# Editing a minibinder against an archaeal Fe-S metabolism domain

The target is an Fe-S metabolism associated domain-containing protein from a Euryarchaeota archaeon.

Target sequence: MNEQLDAAIKEFMDLEDPMEKYELLFEYADELDELETSLWSDETRVSGCQSEVHILLNFSGNTGAHLRGAADAMIMQGLISLIAIALEGLHPKEVANFEPTFLETIGIQNSLTPSRSNGLRSLIRTIQDIGKMAI

Starting binder: MSKYEKIILKLSEMKNKAQQSPIEFLEARKLLVKQLEDFIEETGSKEAKKLLKQAKKTKPSEVDYLLKILDKHEKEIKKYEALI

Predicted starting complex, target first:
């Protein structure tokens, strides 16, 4: 687990009030390396999400994975931001096997409605598939 | 849609989300706050400032009170619809 992700996890775990955790998630939504709407296409869109969610996941031989993304809901934007931190620098095989268990650890996963949970699952599957194709 | 109607829409969403989940409610409240801030920036409305102050601290059980504040100030807030 990278140092930036470790720091984010500690930020969430230091908060006792769930409402404060949710505000922190919205702050992370503002930090996302956003995929501009001019780059949105059928190829960037995550299927199976009720929210409109777009990602672009690139691999560099020198620096590994870098995720850019956007969503039309702040909750999803924040989730993408945390996932981008978790994916940063990973090799395709690591991305293909990515499991975001930290979302349960910080208390965000169990706060999601079924619709948001289904969208998150579709997002993770899409990320894993991109990792598999890049191997 | 008018700026007043956008405020009504955001407040309606906030009420709807009050019974769903705390995180969905907070998202809706944050969107209402942003809409009110934009409205105040353009208009200087003192009535909207009062609504904003209450909206920022409104809990799920208190949304009806926020609706009452909007109703109390409706005429003054709607004056800005005529400026387009």
């Amino acid at each position: 687990m990278n140092e930036q992700l470790d720091a984010a996890i500690k930020e969430f775990m230091d908060l006792e009030d769930p409402m404060e955790k949710y505000e922190l998630l919205f702050e992370y939504a503002d930090e996302l390396d956003e995929l501009e709407t001019s780059l949105w296409s059928d190829e960037t869109r995550v299927s199976g999400c009720q929210s409109e969610v777009h990602i672009l996941l690139n691999f560099s031989g020198n620096t590994g994975a870098h995720l850019r993304g956007a969503a039309d809901a702040m909750i999803m934007q924040g989730l993408i931001s945390l996932i981008a931190i978790a994916l940063e620098g990973l090799h395709p095989k690591e991305v293909a096997n990515f499991e975001p268990t930290f979302l349960e650890t910080i208390g965000i996963q169990n706060s999601l409605t079924p619709s948001r949970s289904n969208g998150l699952r579709s997002l993770i599957r899409t990320i894993q598939d991109i990792g598999k194709m890049a191997i | 849609m008018s700026k007043y109607e956008k405020i009504i829409l955001k407040l309606s969403e906030m009420k709807n989300k009050a019974q769903q989940s705390p995180i969905e409610f907070l998202e809706a409240r944050k969107l209402l706050v942003k809409q009110l801030e934009d409205f105040i920036e353009e208009t200087g409305s003192k009535e909207a400032k009062k609504l904003l102050k209450q909206a920022k601290k409104t809990k799920p059980s208190e949304v009806d009170y926020l609706l009452k504040i909007l109703d109390k100030h409706e005429k003054e807030i709607k004056k800005y619809e005529a400026l387009i």

The 84-residue binder docks through its second helix. Its Ile23 and Leu26 lie against the target's Tyr22 and neighbouring nonpolar residues, Glu24 and Glu27 pair with target Arg116, and Lys30 pairs with target Glu23.

All structures and binding changes here are computed, with none measured. Each round edits the incumbent, the best design so far. Edited residues are the binder's, in helix 2 unless noted; the residues they contact are the target's.

## Round 1: E24V+K34R

Problem: Glu24 touches Ile75 and Thr113 and salt-bridges Arg116; Lys34 has no steady partner. What do valine and arginine do?

Solution: Predicted affinity falls sharply, and no reliable pose emerges. Valine cannot pair with Arg116, a likely cause.

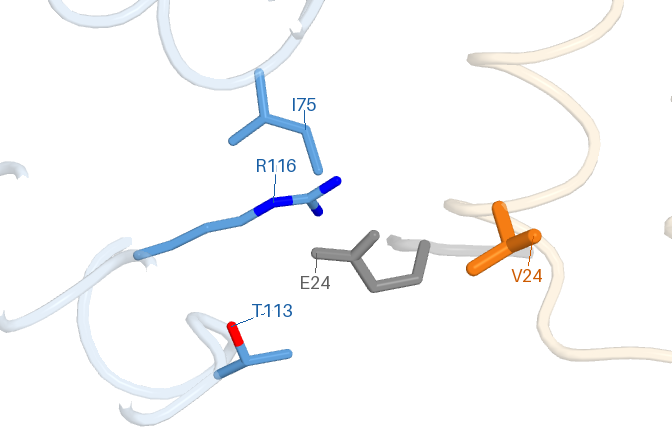
E24V beside target Ile75, Thr113 and Arg116, with the old side chain gray, the new orange and target residues blue. Dashes in these pictures mark polar contacts in a single prediction; the description keeps to bonds found in a majority of the models.

## Round 2: E24W+R29P

Problem: Tryptophan replaces Glu24, the partner of Arg116, and proline replaces Arg29, which lacks steady contacts. What follows?

Solution: The pair is predicted to be very damaging, leaving the docking uncertain. Both the lost charge and a helix-disrupting proline could contribute.

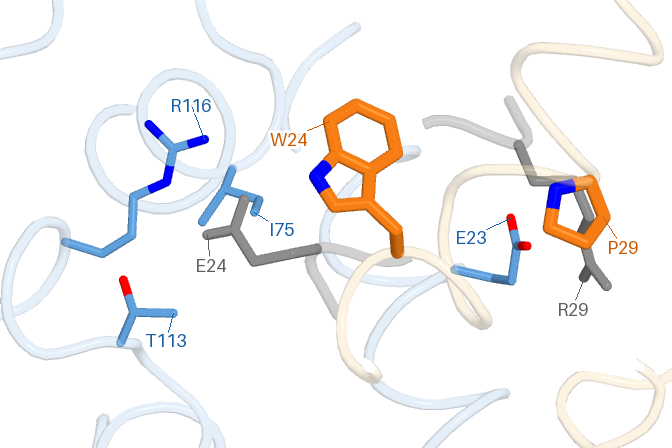
E24W+R29P overlaid on the earlier pose, with target Glu23 and Arg116.

## Round 3: P22E+I23F

Problem: Pro22 grazes Met19 and Tyr22, while Ile23 rests on Tyr22 and Ile75. How do glutamate and phenylalanine fare?

Solution: The variant scores far below the incumbent, with no dependable placement. The ring may crowd Ile23's site, or the added charge may interfere.

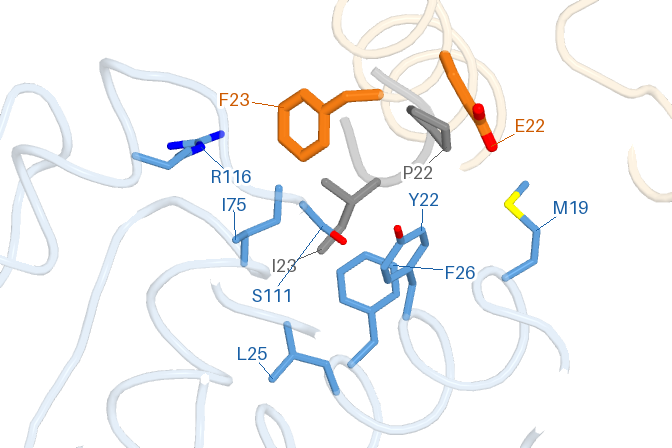
P22E+I23F overlaid on the earlier pose, with target Met19, Tyr22 and Ile75.

## Round 4: P22I+E27Q

Problem: Pro22 brushes Met19 and Tyr22. Glu27 contacts Phe26, salt-bridges Arg116 and hydrogen-bonds to the backbone of Met74 and Ile75. What about isoleucine and glutamine?

Solution: The modelled interaction gets much weaker and the pose unreliable. Neutral glutamine probably suits those backbone NH groups less than a carboxylate does.

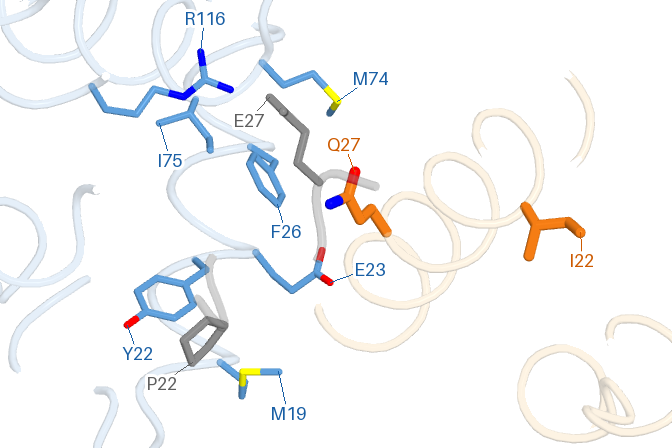
P22I+E27Q overlaid on the earlier pose, with target Tyr22, Met74 and Ile75.

## Round 5: I23Q+K34Y

Problem: Ile23, against Tyr22 and Ile75, becomes glutamine, and unengaged Lys34 becomes tyrosine. What happens?

Solution: Predicted affinity drops steeply, without a convincing pose. A polar amide plausibly fits this greasy patch poorly.

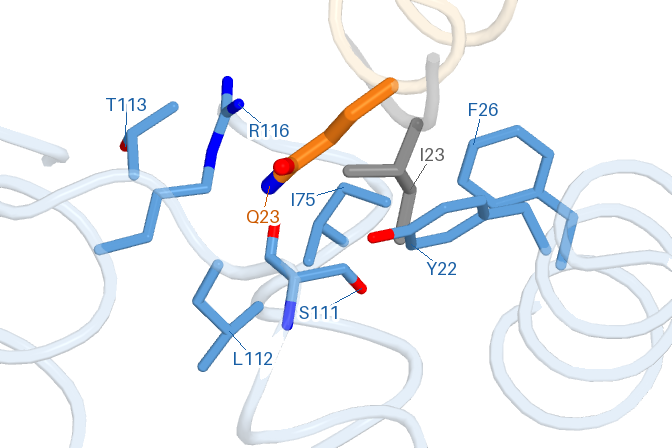
I23Q with target Tyr22 and Ile75.

## Round 6: K3E+E27K

Problem: Lys3, in helix 1, has no steady contact; Glu27 engages Arg116 and the Met74–Ile75 backbone. What if they swap charges?

Solution: The swap is predicted to be severely damaging, and no clear docking remains. Lys27 cannot accept those hydrogen bonds and would likely repel Arg116.

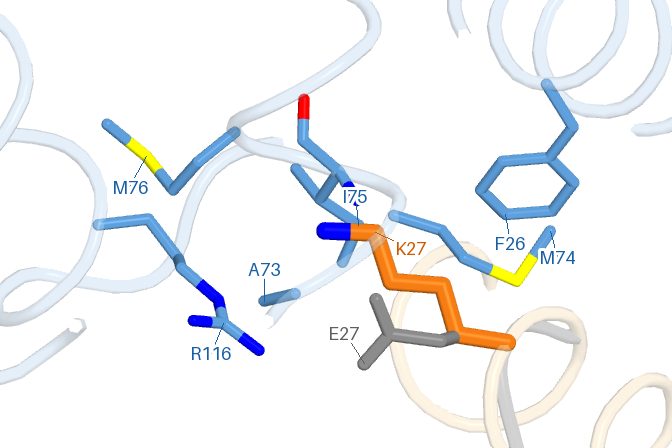
E27K overlaid on the earlier pose, with target Met74, Ile75 and Arg116.

## Round 7: L26F+K34Q

Problem: Leu26 lies against Met19, Tyr22 and Phe26, while Lys34 is unengaged. How do phenylalanine and glutamine compare?

Solution: They are predicted to be tolerated, about level with the incumbent, which stays. The new ring keeps Met19 and Tyr22 but loses target Phe26, and Gln34 grazes Met74. The remaining nonpolar contact apparently suffices.

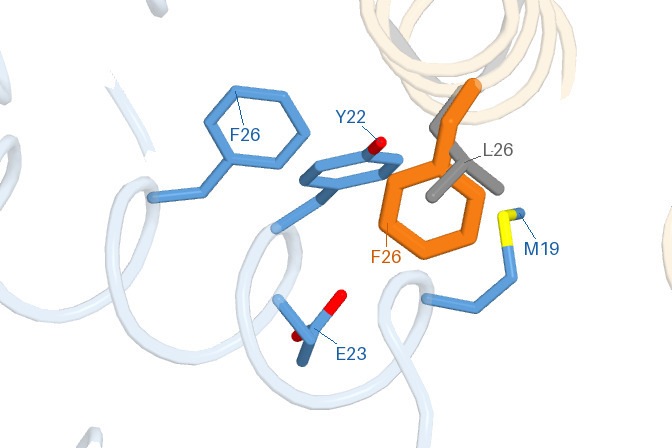
L26F with target Met19, Tyr22 and Phe26.

## Round 8: E24A+K30I

Problem: Glu24 pairs with Arg116; Lys30 pairs with Glu23 and touches Phe26 and Met74. What do alanine and isoleucine bring?

Solution: The design scores far lower, with no trustworthy pose. Both salt bridges become impossible, so the cause is ambiguous.

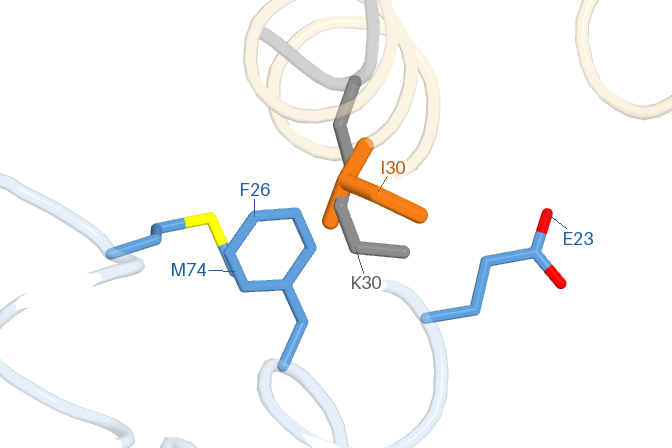
K30I with target Glu23, Phe26 and Met74.

## Round 9: E27Q+L32I

Problem: Glutamine replaces Glu27 at Arg116 and the Met74–Ile75 backbone, and isoleucine replaces Leu32, which has no steady partner. What results?

Solution: The modelled interaction weakens greatly and the docking is unresolved. E27Q has now done this with two different companions, making it the likelier cause.

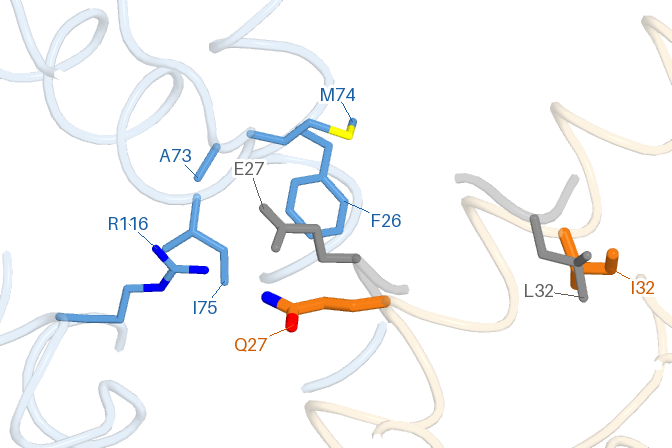
E27Q+L32I overlaid on the earlier pose, with target Met74, Ile75 and Arg116.

## Round 10: E24Q+R29E

Problem: Glu24, paired with Arg116, becomes glutamine, and unengaged Arg29 becomes glutamate. How does this score?

Solution: It scores far below the incumbent and finds no firm pose. Glutamine keeps the shape without the charge, though Glu29 might also repel target Glu23.

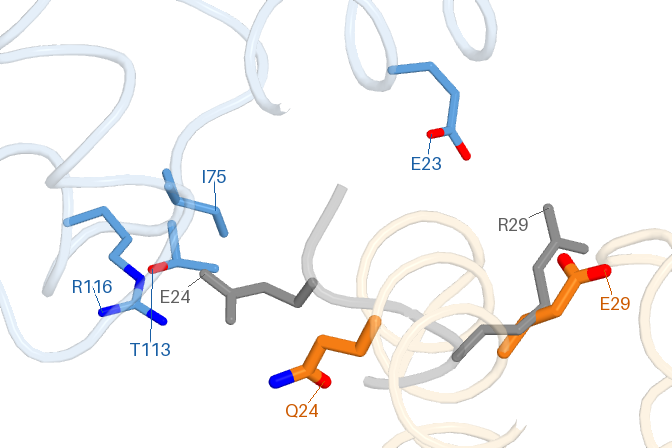
E24Q+R29E overlaid on the earlier pose, with target Glu23 and Arg116.

## Round 11: L26M+K30Y

Problem: Leu26 touches Met19, Tyr22 and Phe26; Lys30 touches Phe26 and Met74 and salt-bridges Glu23. What do methionine and tyrosine do?

Solution: Predicted affinity rises, and this becomes the incumbent. Met26 keeps leucine's contacts and adds Glu23. Tyr30 covers Phe26 and Met74 and hydrogen-bonds to target Asp30. Binder Arg29 takes over the Glu23 bridge, and binder Lys34 pairs with Asp30. These additions may explain the gain, but neither edit is isolated.

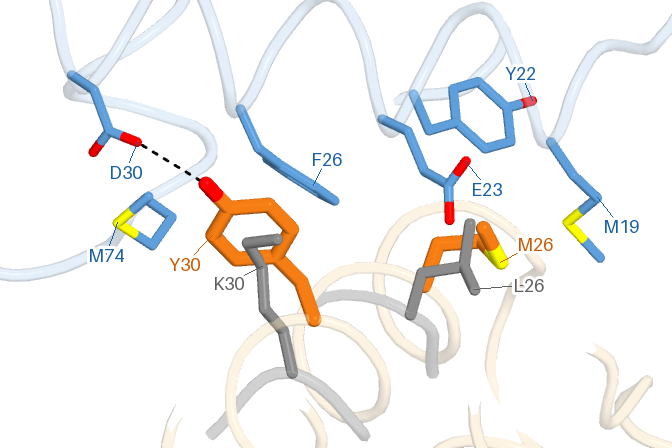
L26M+K30Y with target Glu23, Phe26, Asp30 and Met74.

## Round 12: I23E+F25Y

Problem: Ile23 contacts Tyr22, Ile75 and Ser111, and Phe25 skims Met19. What about glutamate and tyrosine?

Solution: They are predicted to be highly damaging, with no credible pose. Burying a charge against Tyr22 and Ile75 is probably costly.

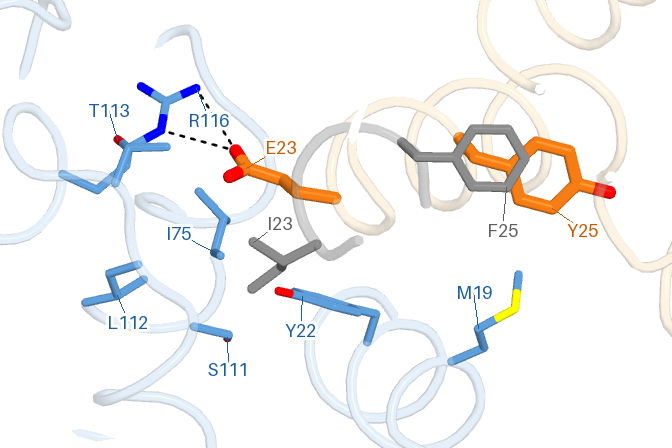
I23E+F25Y with target Met19, Tyr22 and Ile75.

## Round 13: M26T+R29Y

Problem: Met26 spans Met19, Tyr22, Glu23 and Phe26, while Arg29 salt-bridges Glu23. How do threonine and tyrosine fare?

Solution: Predicted affinity falls a long way. Thr26 keeps all but Glu23, which Tyr29 only brushes. A shorter side chain and the lost bridge may both matter.

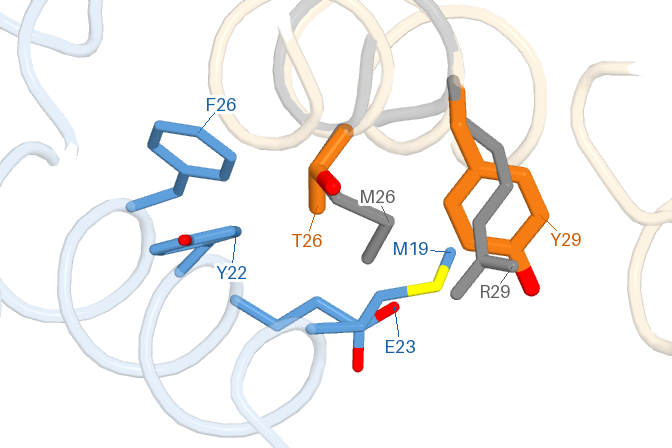
M26T+R29Y with target Tyr22, Glu23 and Phe26.

## Round 14: E27D+L31I

Problem: Glu27 engages Phe26, Arg116 and the Met74–Ile75 backbone; Leu31 touches Met74. What follows with aspartate and isoleucine?

Solution: The pair is predicted to be advantageous and becomes the incumbent. Asp27 keeps the backbone bonds and adds Ala73, while Ile31 stays on Met74. Position 27's bridge to Arg116 disappears, as does Arg29's to Glu23, so neither seems essential. The shorter acid may seat the helix more snugly, though Ile31 could contribute.

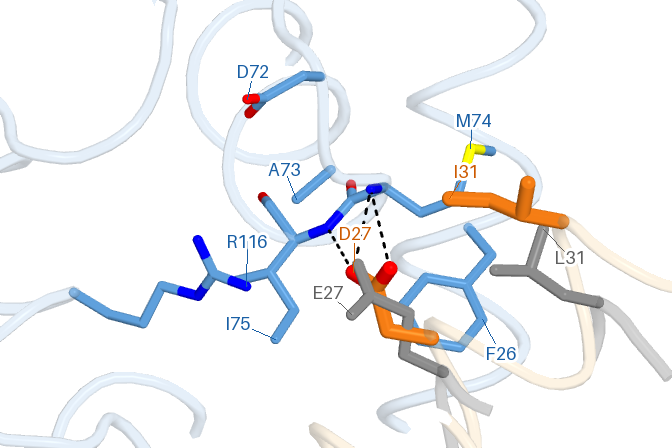
E27D+L31I with target Ala73, Met74, Ile75 and Arg116.

## Round 15: E24D+D27N

Problem: Glu24 reaches Arg116, and Asp27 bonds to the Met74–Ile75 backbone. What do aspartate and asparagine change?

Solution: The modelled interaction gets far weaker, and the pose is doubtful. Asp24 may be too short, and Asn27 lacks the charge.

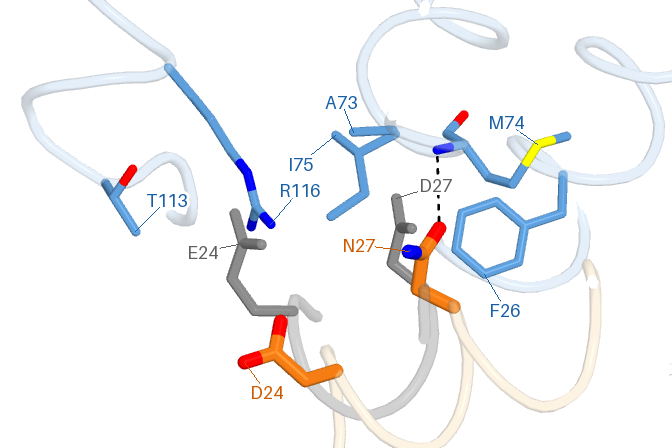
E24D+D27N with target Met74, Ile75 and Arg116.

## Round 16: I23L+Y30W

Problem: Ile23 touches Tyr22, Ile75 and Ser111; Tyr30 covers Phe26 and Met74 and bonds to Asp30. How do leucine and tryptophan compare?

Solution: Predicted affinity is essentially unchanged, and the incumbent stays. Leu23 adds Phe26, while Trp30 trades Asp30 for contact with Glu23. Gains and losses may cancel.

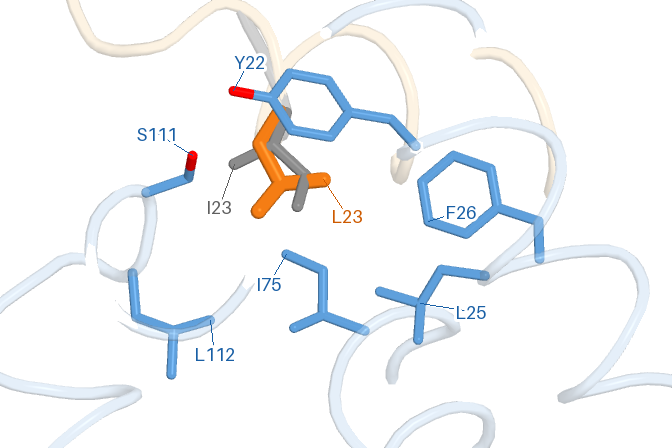
I23L with target Tyr22, Phe26 and Ile75.

## Round 17: D27S+I31F

Problem: Asp27 sits against Phe26, Ala73, Met74 and Ile75, and Ile31 against Met74. What about serine and phenylalanine?

Solution: The variant scores far below the incumbent. Ser27 retains the backbone bonds but loses packing with Ala73 and Met74; Phe31 still touches Met74. Hydrogen bonds without the charge may be insufficient, or the ring may fit poorly.

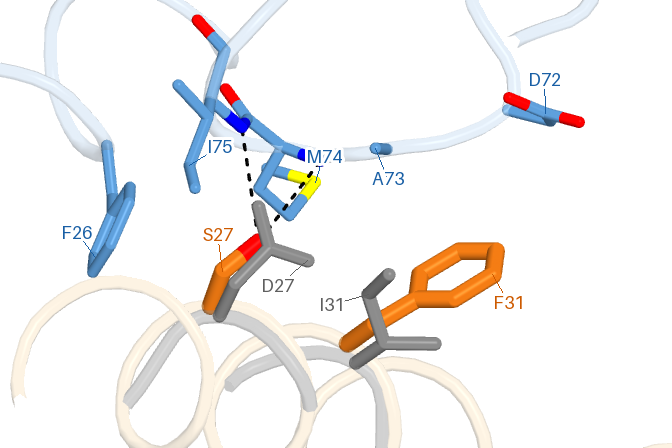
D27S+I31F with target Ala73, Met74 and Ile75.

## Round 18: E24S+Y30M

Problem: Serine replaces Glu24 at Arg116, and methionine replaces Tyr30 at Phe26, Asp30 and Met74. What happens?

Solution: Predicted affinity plunges, leaving no reliable docking. Neither the Arg116 bridge nor tyrosine's hydrogen bond can form, and both losses could count.

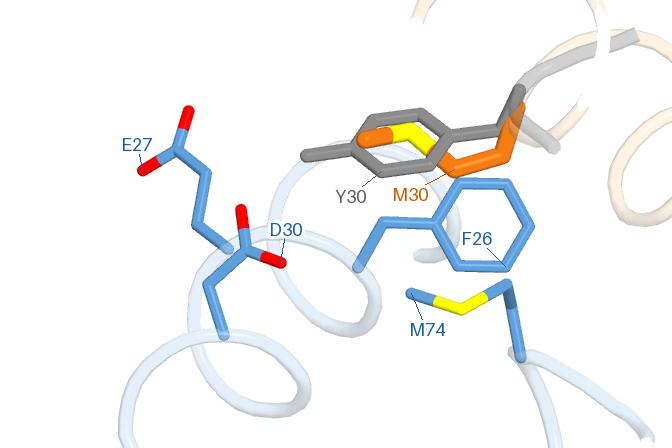
Y30M with target Phe26, Asp30 and Met74.

## The best design

The round 14 design, carrying L26M+E27D+K30Y+L31I, scores far above the start and has a confidently predicted interface.

Final binder: MSKYEKIILKLSEMKNKAQQSPIEFMDARYILVKQLEDFIEETGSKEAKKLLKQAKKTKPSEVDYLLKILDKHEKEIKKYEALI

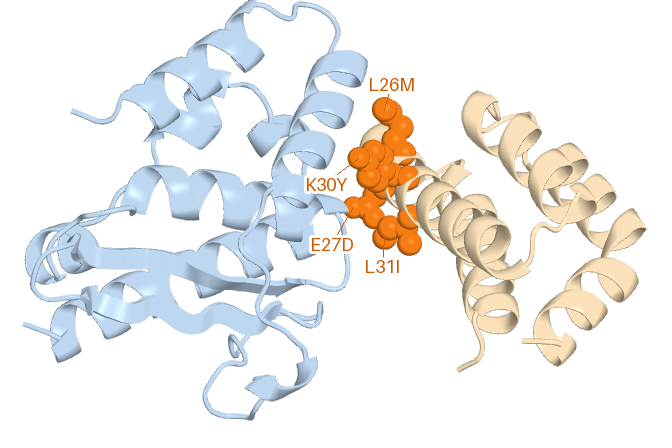
The final complex, with the target pale blue, the binder pale orange and changed side chains as orange spheres.

## What this target wants

The predictions favor two acids on the binder: glutamate at 24, reaching target Arg116, and aspartate or glutamate at 27, facing the target's Met74–Ile75 backbone. The best design uses aspartate there.

Around them, they favor isoleucine or leucine at 23 against target Tyr22 and Ile75, and a sizeable nonpolar residue such as methionine at 26 against Met19, Tyr22 and Phe26. Position 30 suits an aromatic ring over target Phe26 and Met74, with tyrosine also bonding to Asp30. Binder Ile31 on Met74 and Lys34 at Asp30 complete the edge.

They argue against replacing Glu24, neutralizing or reversing the charge at 27, and placing polar or bulky aromatic residues at 23. Because every edit comes paired, these preferences for single positions remain inferences.